Scientist: A loop glycine offers its backbone to our starting nanobody. It belongs to the target, a ClpS core domain-containing adaptor protein from Kutzneria.

The target: MTAFRVVAYNDLHSEDAVVADVLNRVCGLPLADAVALTRQINLAGQATVGLAETRADAEVIAARMIGFGLRPVIERNTP

The starting nanobody: DVQLVESGGGLVQPGGSLRLSCAASGFTLSLYSMGWFRQAPGKEREFIGAISGEGGFKYYAISERGRFTISRDNSKNTLYLQMNSLRPEDTAVYYCAAADRRGLAVTNADAVDYWGQGTLVTVSS

Numbering sequentially along each chain, how do they meet?

Colleague: The structures are modeled, so every binding effect is a prediction, not a measurement. That glycine, target Gly28, hydrogen-bonds to Thr107 in the binder's CDR3. In the binder's CDR2, Phe57 rests against target Val6, Gly50 and Ile61, while Lys58 pairs backbones with target Leu51.

Scientist: In the binder, do phenylalanine 57 to leucine and threonine 107 to tyrosine weaken or strengthen binding?

Colleague: They weaken predicted binding, and no reliable pose emerges. Leucine may underfill the ring's hydrophobic patch, or tyrosine may crowd target Gly28 and Pro30.

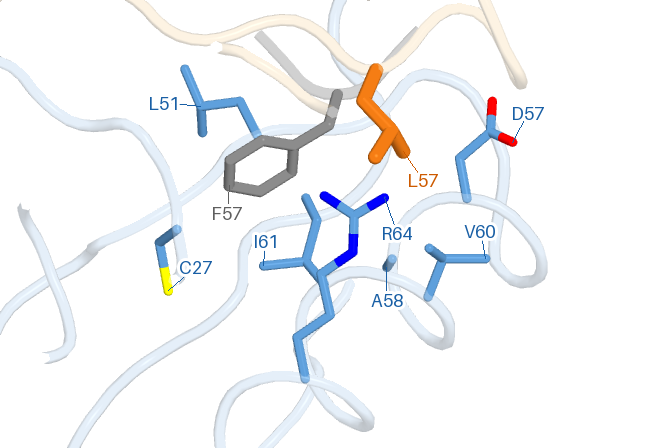
Phenylalanine 57 (gray) to leucine (orange), with target residues including Cys27, Leu51 and Ile61 in blue. Here and below, any dashes link polar atoms that lie close in one sampled model; the description keeps to bonds found in a majority of the models.

Scientist: Say whether lysine 58 to glutamate with tyrosine 59 to aspartate raises binding.

Colleague: It doesn't; predicted binding falls. The pose is uncertain, but the old residues made a salt bridge to target Glu53 and a hydrogen bond to target Asp33, acids that could repel both replacements.

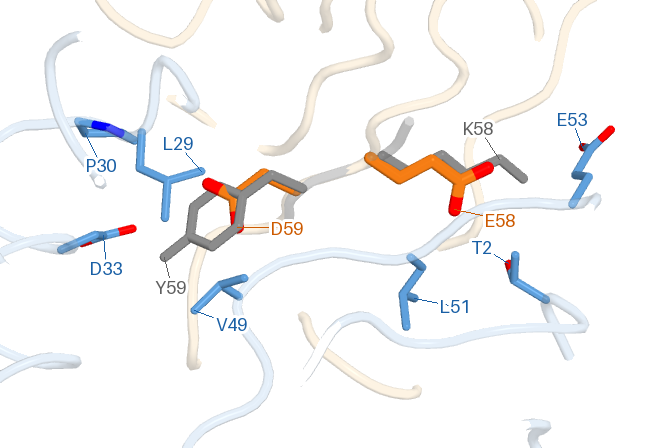
Lysine 58 to glutamate and tyrosine 59 to aspartate, overlaid on the earlier pose near target Asp33 and Glu53.

Scientist: Do phenylalanine 57 to tyrosine and leucine 104 to glutamate make a better or worse binder?

Colleague: A worse one, as modeled, with no dependable placement. Both add polarity where nonpolar side chains met the target, around its Ile61 and Gly28, which may be costly.

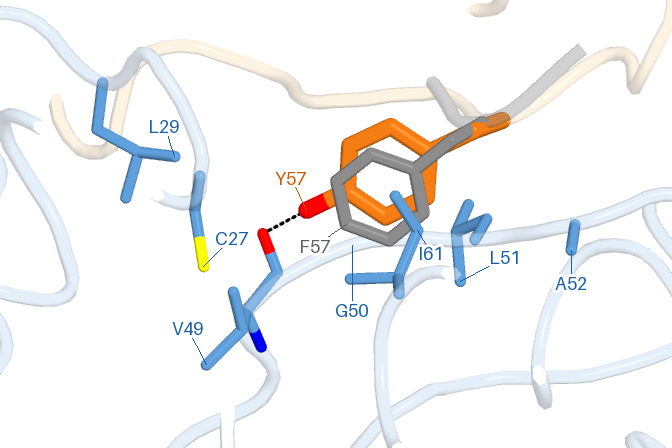
Phenylalanine 57 to tyrosine, near target Cys27, Gly50 and Ile61.

Scientist: Do glycine 55 to alanine and leucine 104 to phenylalanine weaken or strengthen binding?

Colleague: They weaken computed binding. Added bulk near target Asp57 or Gly28 could interfere, though the pose is unresolved.

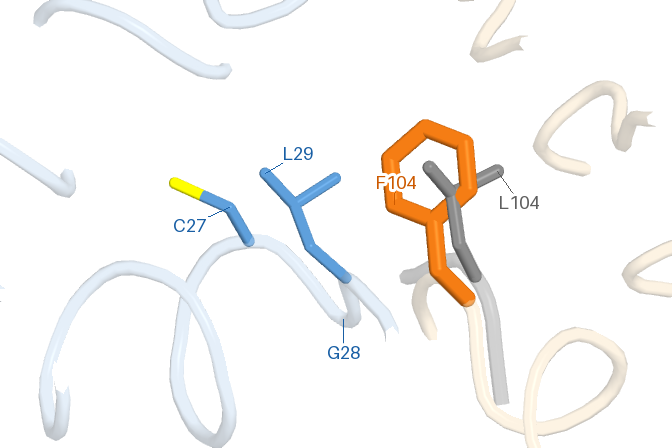
Leucine 104 to phenylalanine, overlaid on the earlier pose near target Gly28.

Scientist: Say whether alanine 105 to asparagine with threonine 107 to serine raises binding.

Colleague: It does in the prediction, making this the best design so far and the base for further swaps. Alanine had no steady contact, whereas binder Asn105 hydrogen-bonds to target Asn24's backbone and touches target Gly28. Serine preserves threonine's contacts. The new bond plausibly helps, but neither swap is tested alone.

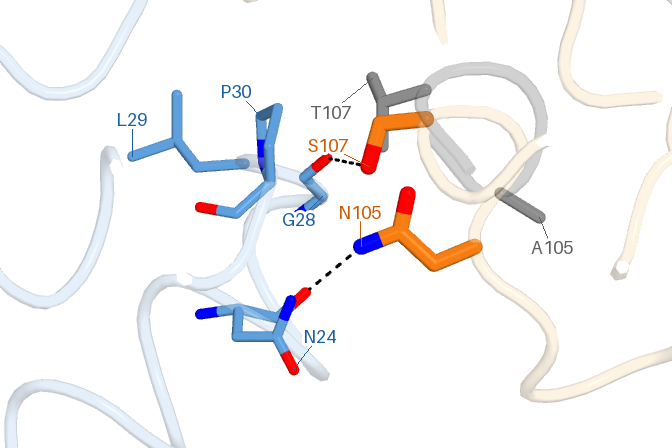
Alanine 105 to asparagine and threonine 107 to serine, near target Asn24, Gly28 and Pro30.

Scientist: Is the binder better or worse with glycine 55 to asparagine and lysine 58 to tryptophan?

Colleague: Far worse, by prediction, and it cannot be placed reliably. Tryptophan forfeits the salt bridge to target Glu53, and asparagine may crowd target Asp57 and Val60, which glycine only grazes.

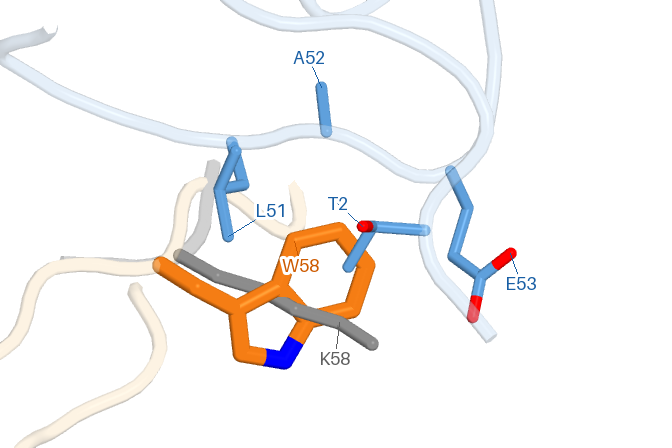
Lysine 58 to tryptophan, near target Leu51 and Glu53.

Scientist: Does glycine 55 to isoleucine alone weaken or strengthen binding?

Colleague: It greatly weakens predicted binding. There is no trustworthy pose, but this position may need glycine's small size or backbone freedom.

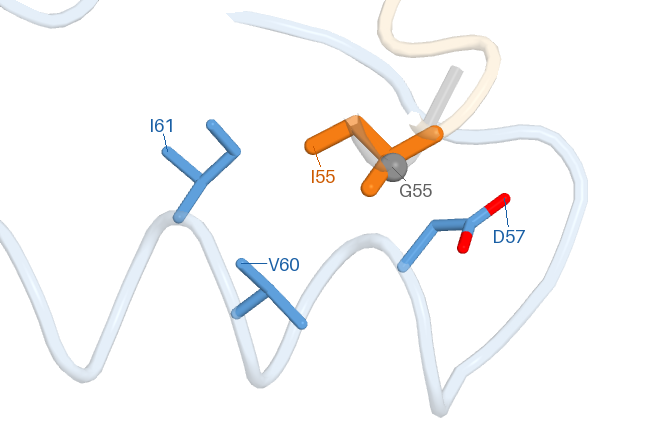
Glycine 55 to isoleucine, near target Asp57, Val60 and Ile61.

Scientist: Say whether arginine 101 to proline raises binding.

Colleague: It does, as computed, and this becomes the best design so far. Neither residue steadily touches the target, so contacts don't explain it. Proline restricts the backbone and might steady CDR3.

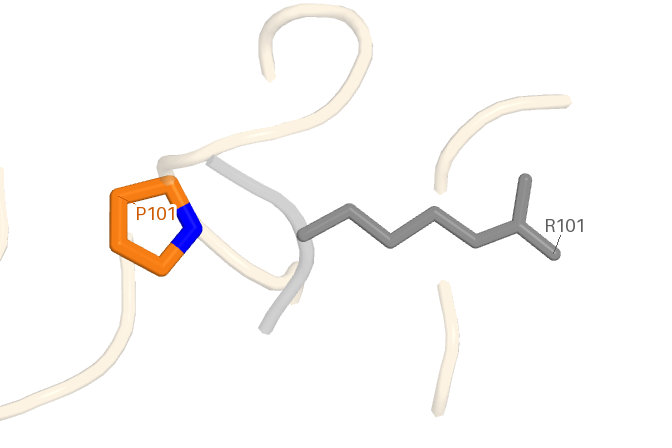
Arginine 101 to proline, with the old binder overlaid on the new pose and no target residue nearby.

Scientist: Does glycine 103 to threonine make a better or worse binder?

Colleague: A worse one, in the model. Neither residue holds a target contact, but binder Phe57 loses touch with target Cys27, suggesting an indirect effect through loop shape.

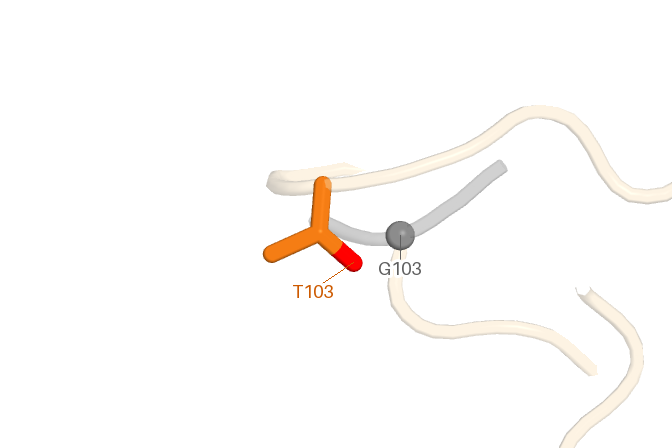
Glycine 103 to threonine, with no target residue close enough to draw.

Scientist: With binder Pro101 in place, does glycine 55 to isoleucine weaken or strengthen binding?

Colleague: It again sharply weakens predicted binding. Isoleucine lies against target Asp57, Val60 and Ile61, where glycine merely brushed Asp57. The extra contact may come at the price of loop strain.

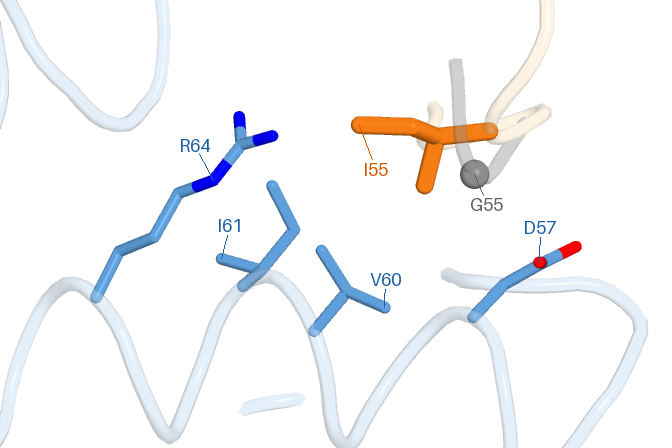
Glycine 55 to isoleucine, near target Asp57, Val60, Ile61 and Arg64.

Scientist: Say whether glycine 55 to tyrosine with tyrosine 59 to valine raises binding.

Colleague: It doesn't; computed binding drops steeply, leaving the pose uncertain. Valine may not reach target Gly28 and Leu29 as the ring did, though losing the glycine could suffice.

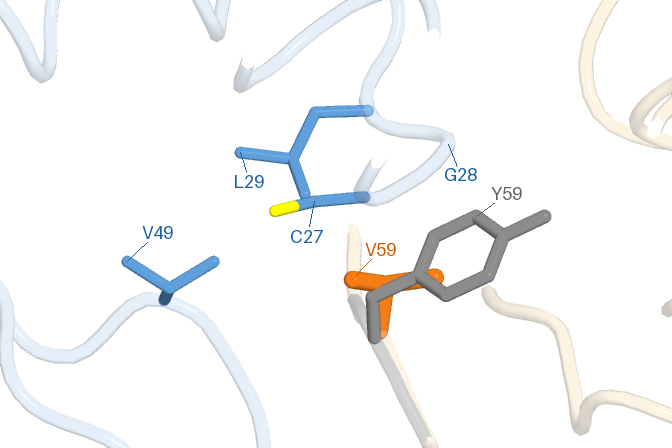
Tyrosine 59 to valine, overlaid on the earlier pose near target Gly28 and Leu29.

Scientist: Is the variant with glycine 55 to leucine and serine 107 to threonine better or worse?

Colleague: Far worse, as predicted, with no settled pose. Threonine earlier made the same contacts as serine, so leucine is the likelier cause.

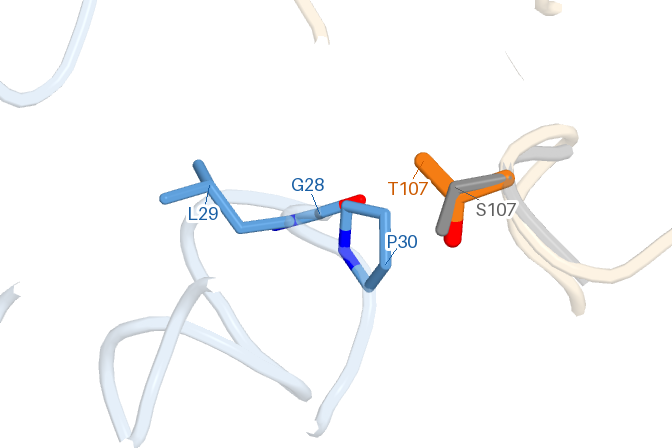
Serine 107 to threonine, overlaid on the earlier pose near target Gly28 and Pro30.

Scientist: Do glycine 55 to aspartate and glycine 56 to threonine weaken or strengthen binding?

Colleague: They greatly weaken modeled binding. Both glycines only skimmed the target. Threonine now hydrogen-bonds to target Asp57 and the backbone of target Glu53, but the new aspartate meets that same Asp57, possibly repelling it. Binder Lys58 also stops nestling against target Leu51 and Glu53.

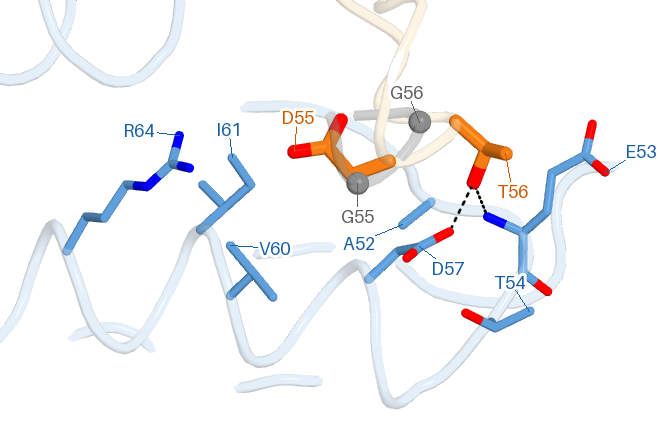
Glycine 55 to aspartate and glycine 56 to threonine, near target Glu53 and Asp57.

Scientist: Say whether phenylalanine 57 to proline with asparagine 105 to alanine raises binding.

Colleague: It doesn't; expected binding is far lower. No clear pose emerges, but the swaps remove both the ring covering the target's hydrophobic patch and the amide bonding to its Asn24.

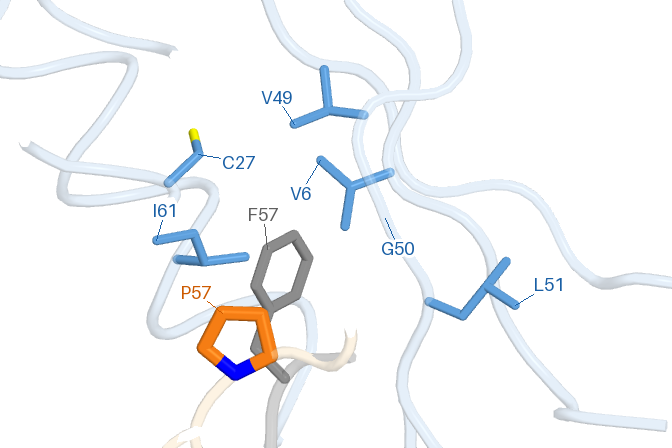
Phenylalanine 57 to proline, overlaid on the earlier pose near target Val6, Val49 and Ile61.

Scientist: Do lysine 58 to isoleucine and asparagine 105 to glutamine make a better or worse binder?

Colleague: A better one, by prediction, and now the best design so far. Isoleucine gives up the salt bridge to target Glu53 and a hydrogen bond to target Thr2, but still leans on target Leu51 and pairs with its backbone. Glutamine keeps asparagine's contacts. A beta-branched side chain may suit this strand-like pairing, though either swap could be responsible.

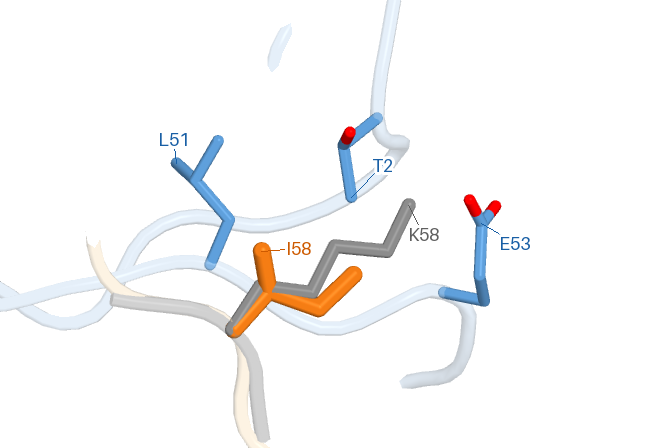
Lysine 58 to isoleucine, near target Thr2, Leu51 and Glu53.

Scientist: Do tyrosine 59 to tryptophan and glutamine 105 to asparagine weaken or strengthen binding?

Colleague: They sharply weaken predicted binding. Tryptophan keeps tyrosine's contacts with target Gly28 and Leu29, but binder position 105 loses its hold on target Asn24 and Gly28. Asparagine reached both before, so the larger ring may be disturbing the fit.

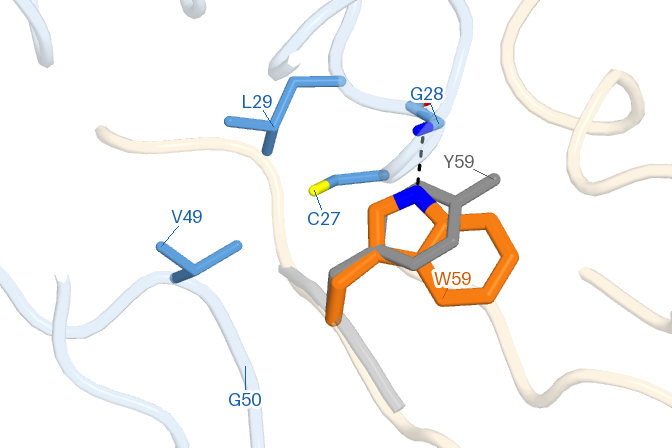
Tyrosine 59 to tryptophan, near target Gly28 and Leu29.

Scientist: Say whether glycine 55 to isoleucine with isoleucine 58 to lysine raises binding.

Colleague: It doesn't; modeled binding is far lower. Lysine regains target Thr2 and the new isoleucine meets target Ile61, but the pose shifts and binder Gln105 loses its bond to target Asn24. That fits the earlier cost of replacing this glycine.

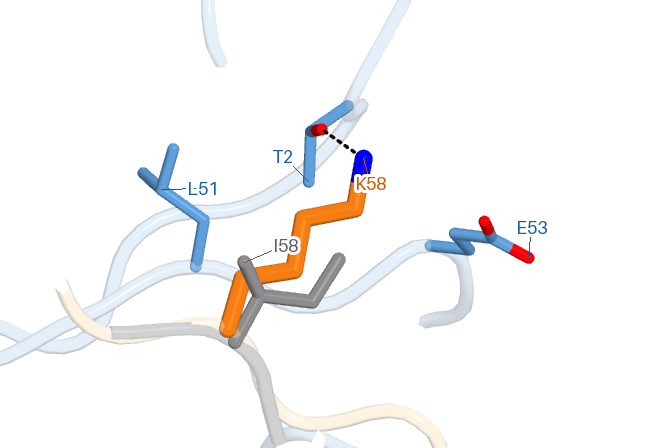
Isoleucine 58 to lysine, near target Thr2, Leu51 and Glu53.

Scientist: Is the binder better or worse with phenylalanine 57 to tyrosine and isoleucine 58 to valine?

Colleague: Worse, as computed. Tyrosine hydrogen-bonds to target Cys27's backbone but loses target Val6 and Val49. Valine keeps only the backbone pairing with target Leu51. Although binder Gln105 gains a bond to target Arg25's backbone, the lost hydrophobic contact seems to matter more.

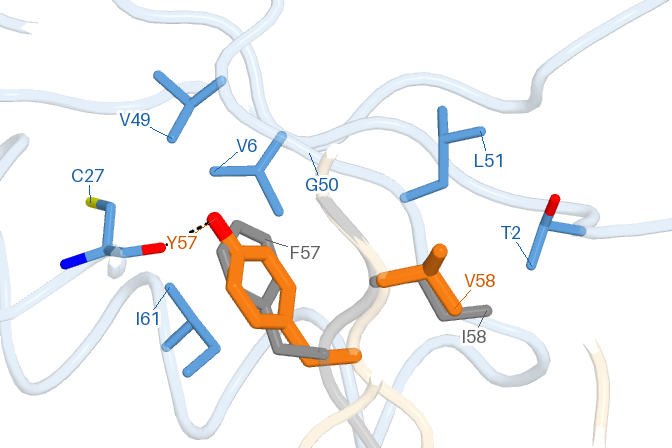
Phenylalanine 57 to tyrosine and isoleucine 58 to valine, near target Val6, Cys27, Val49 and Leu51.

Scientist: Which design is best overall?

Colleague: The one carrying lysine 58 to isoleucine, arginine 101 to proline, alanine 105 to glutamine and threonine 107 to serine. It is predicted to bind far better than the start, with a confidently modeled interface.

Its sequence: DVQLVESGGGLVQPGGSLRLSCAASGFTLSLYSMGWFRQAPGKEREFIGAISGEGGFIYYAISERGRFTISRDNSKNTLYLQMNSLRPEDTAVYYCAAADPRGLQVSNADAVDYWGQGTLVTVSS

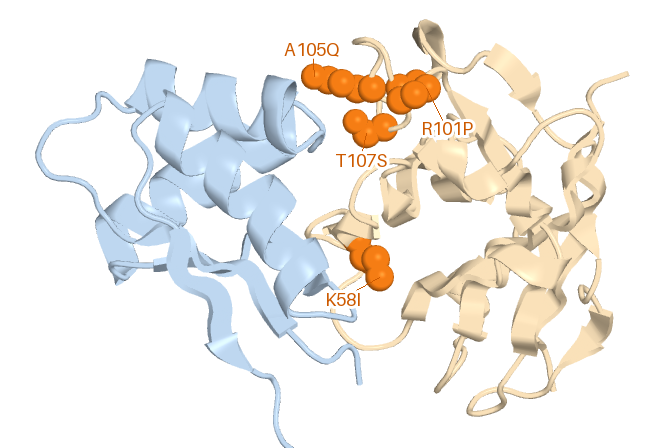
The final complex, target pale blue and binder pale orange, with side chains changed from the start as orange spheres.

Scientist: What does this target want from a binder?

Colleague: In the binder's CDR2, the predictions favor Phe57 on the hydrophobic patch around target Val6, Val49 and Ile61, nonpolar Ile58 along target Leu51, and aromatic Tyr59 against target Gly28 and Leu29. In its CDR3, they favor polar Gln105 and Ser107 bonding to the target backbone at Asn24 and Gly28, with Pro101 away from the interface. Around these, binder Phe47 meets target Pro30, binder Ile62 meets target Asp33 and Leu37, and binder Glu54 forms a salt bridge with target Arg64.

Above all, the predictions favor keeping binder Gly55, since every variant replacing it fares worse. They also disfavor threonine at binder position 103 and, on the evidence of paired swaps only, replacing binder Phe57 or Tyr59.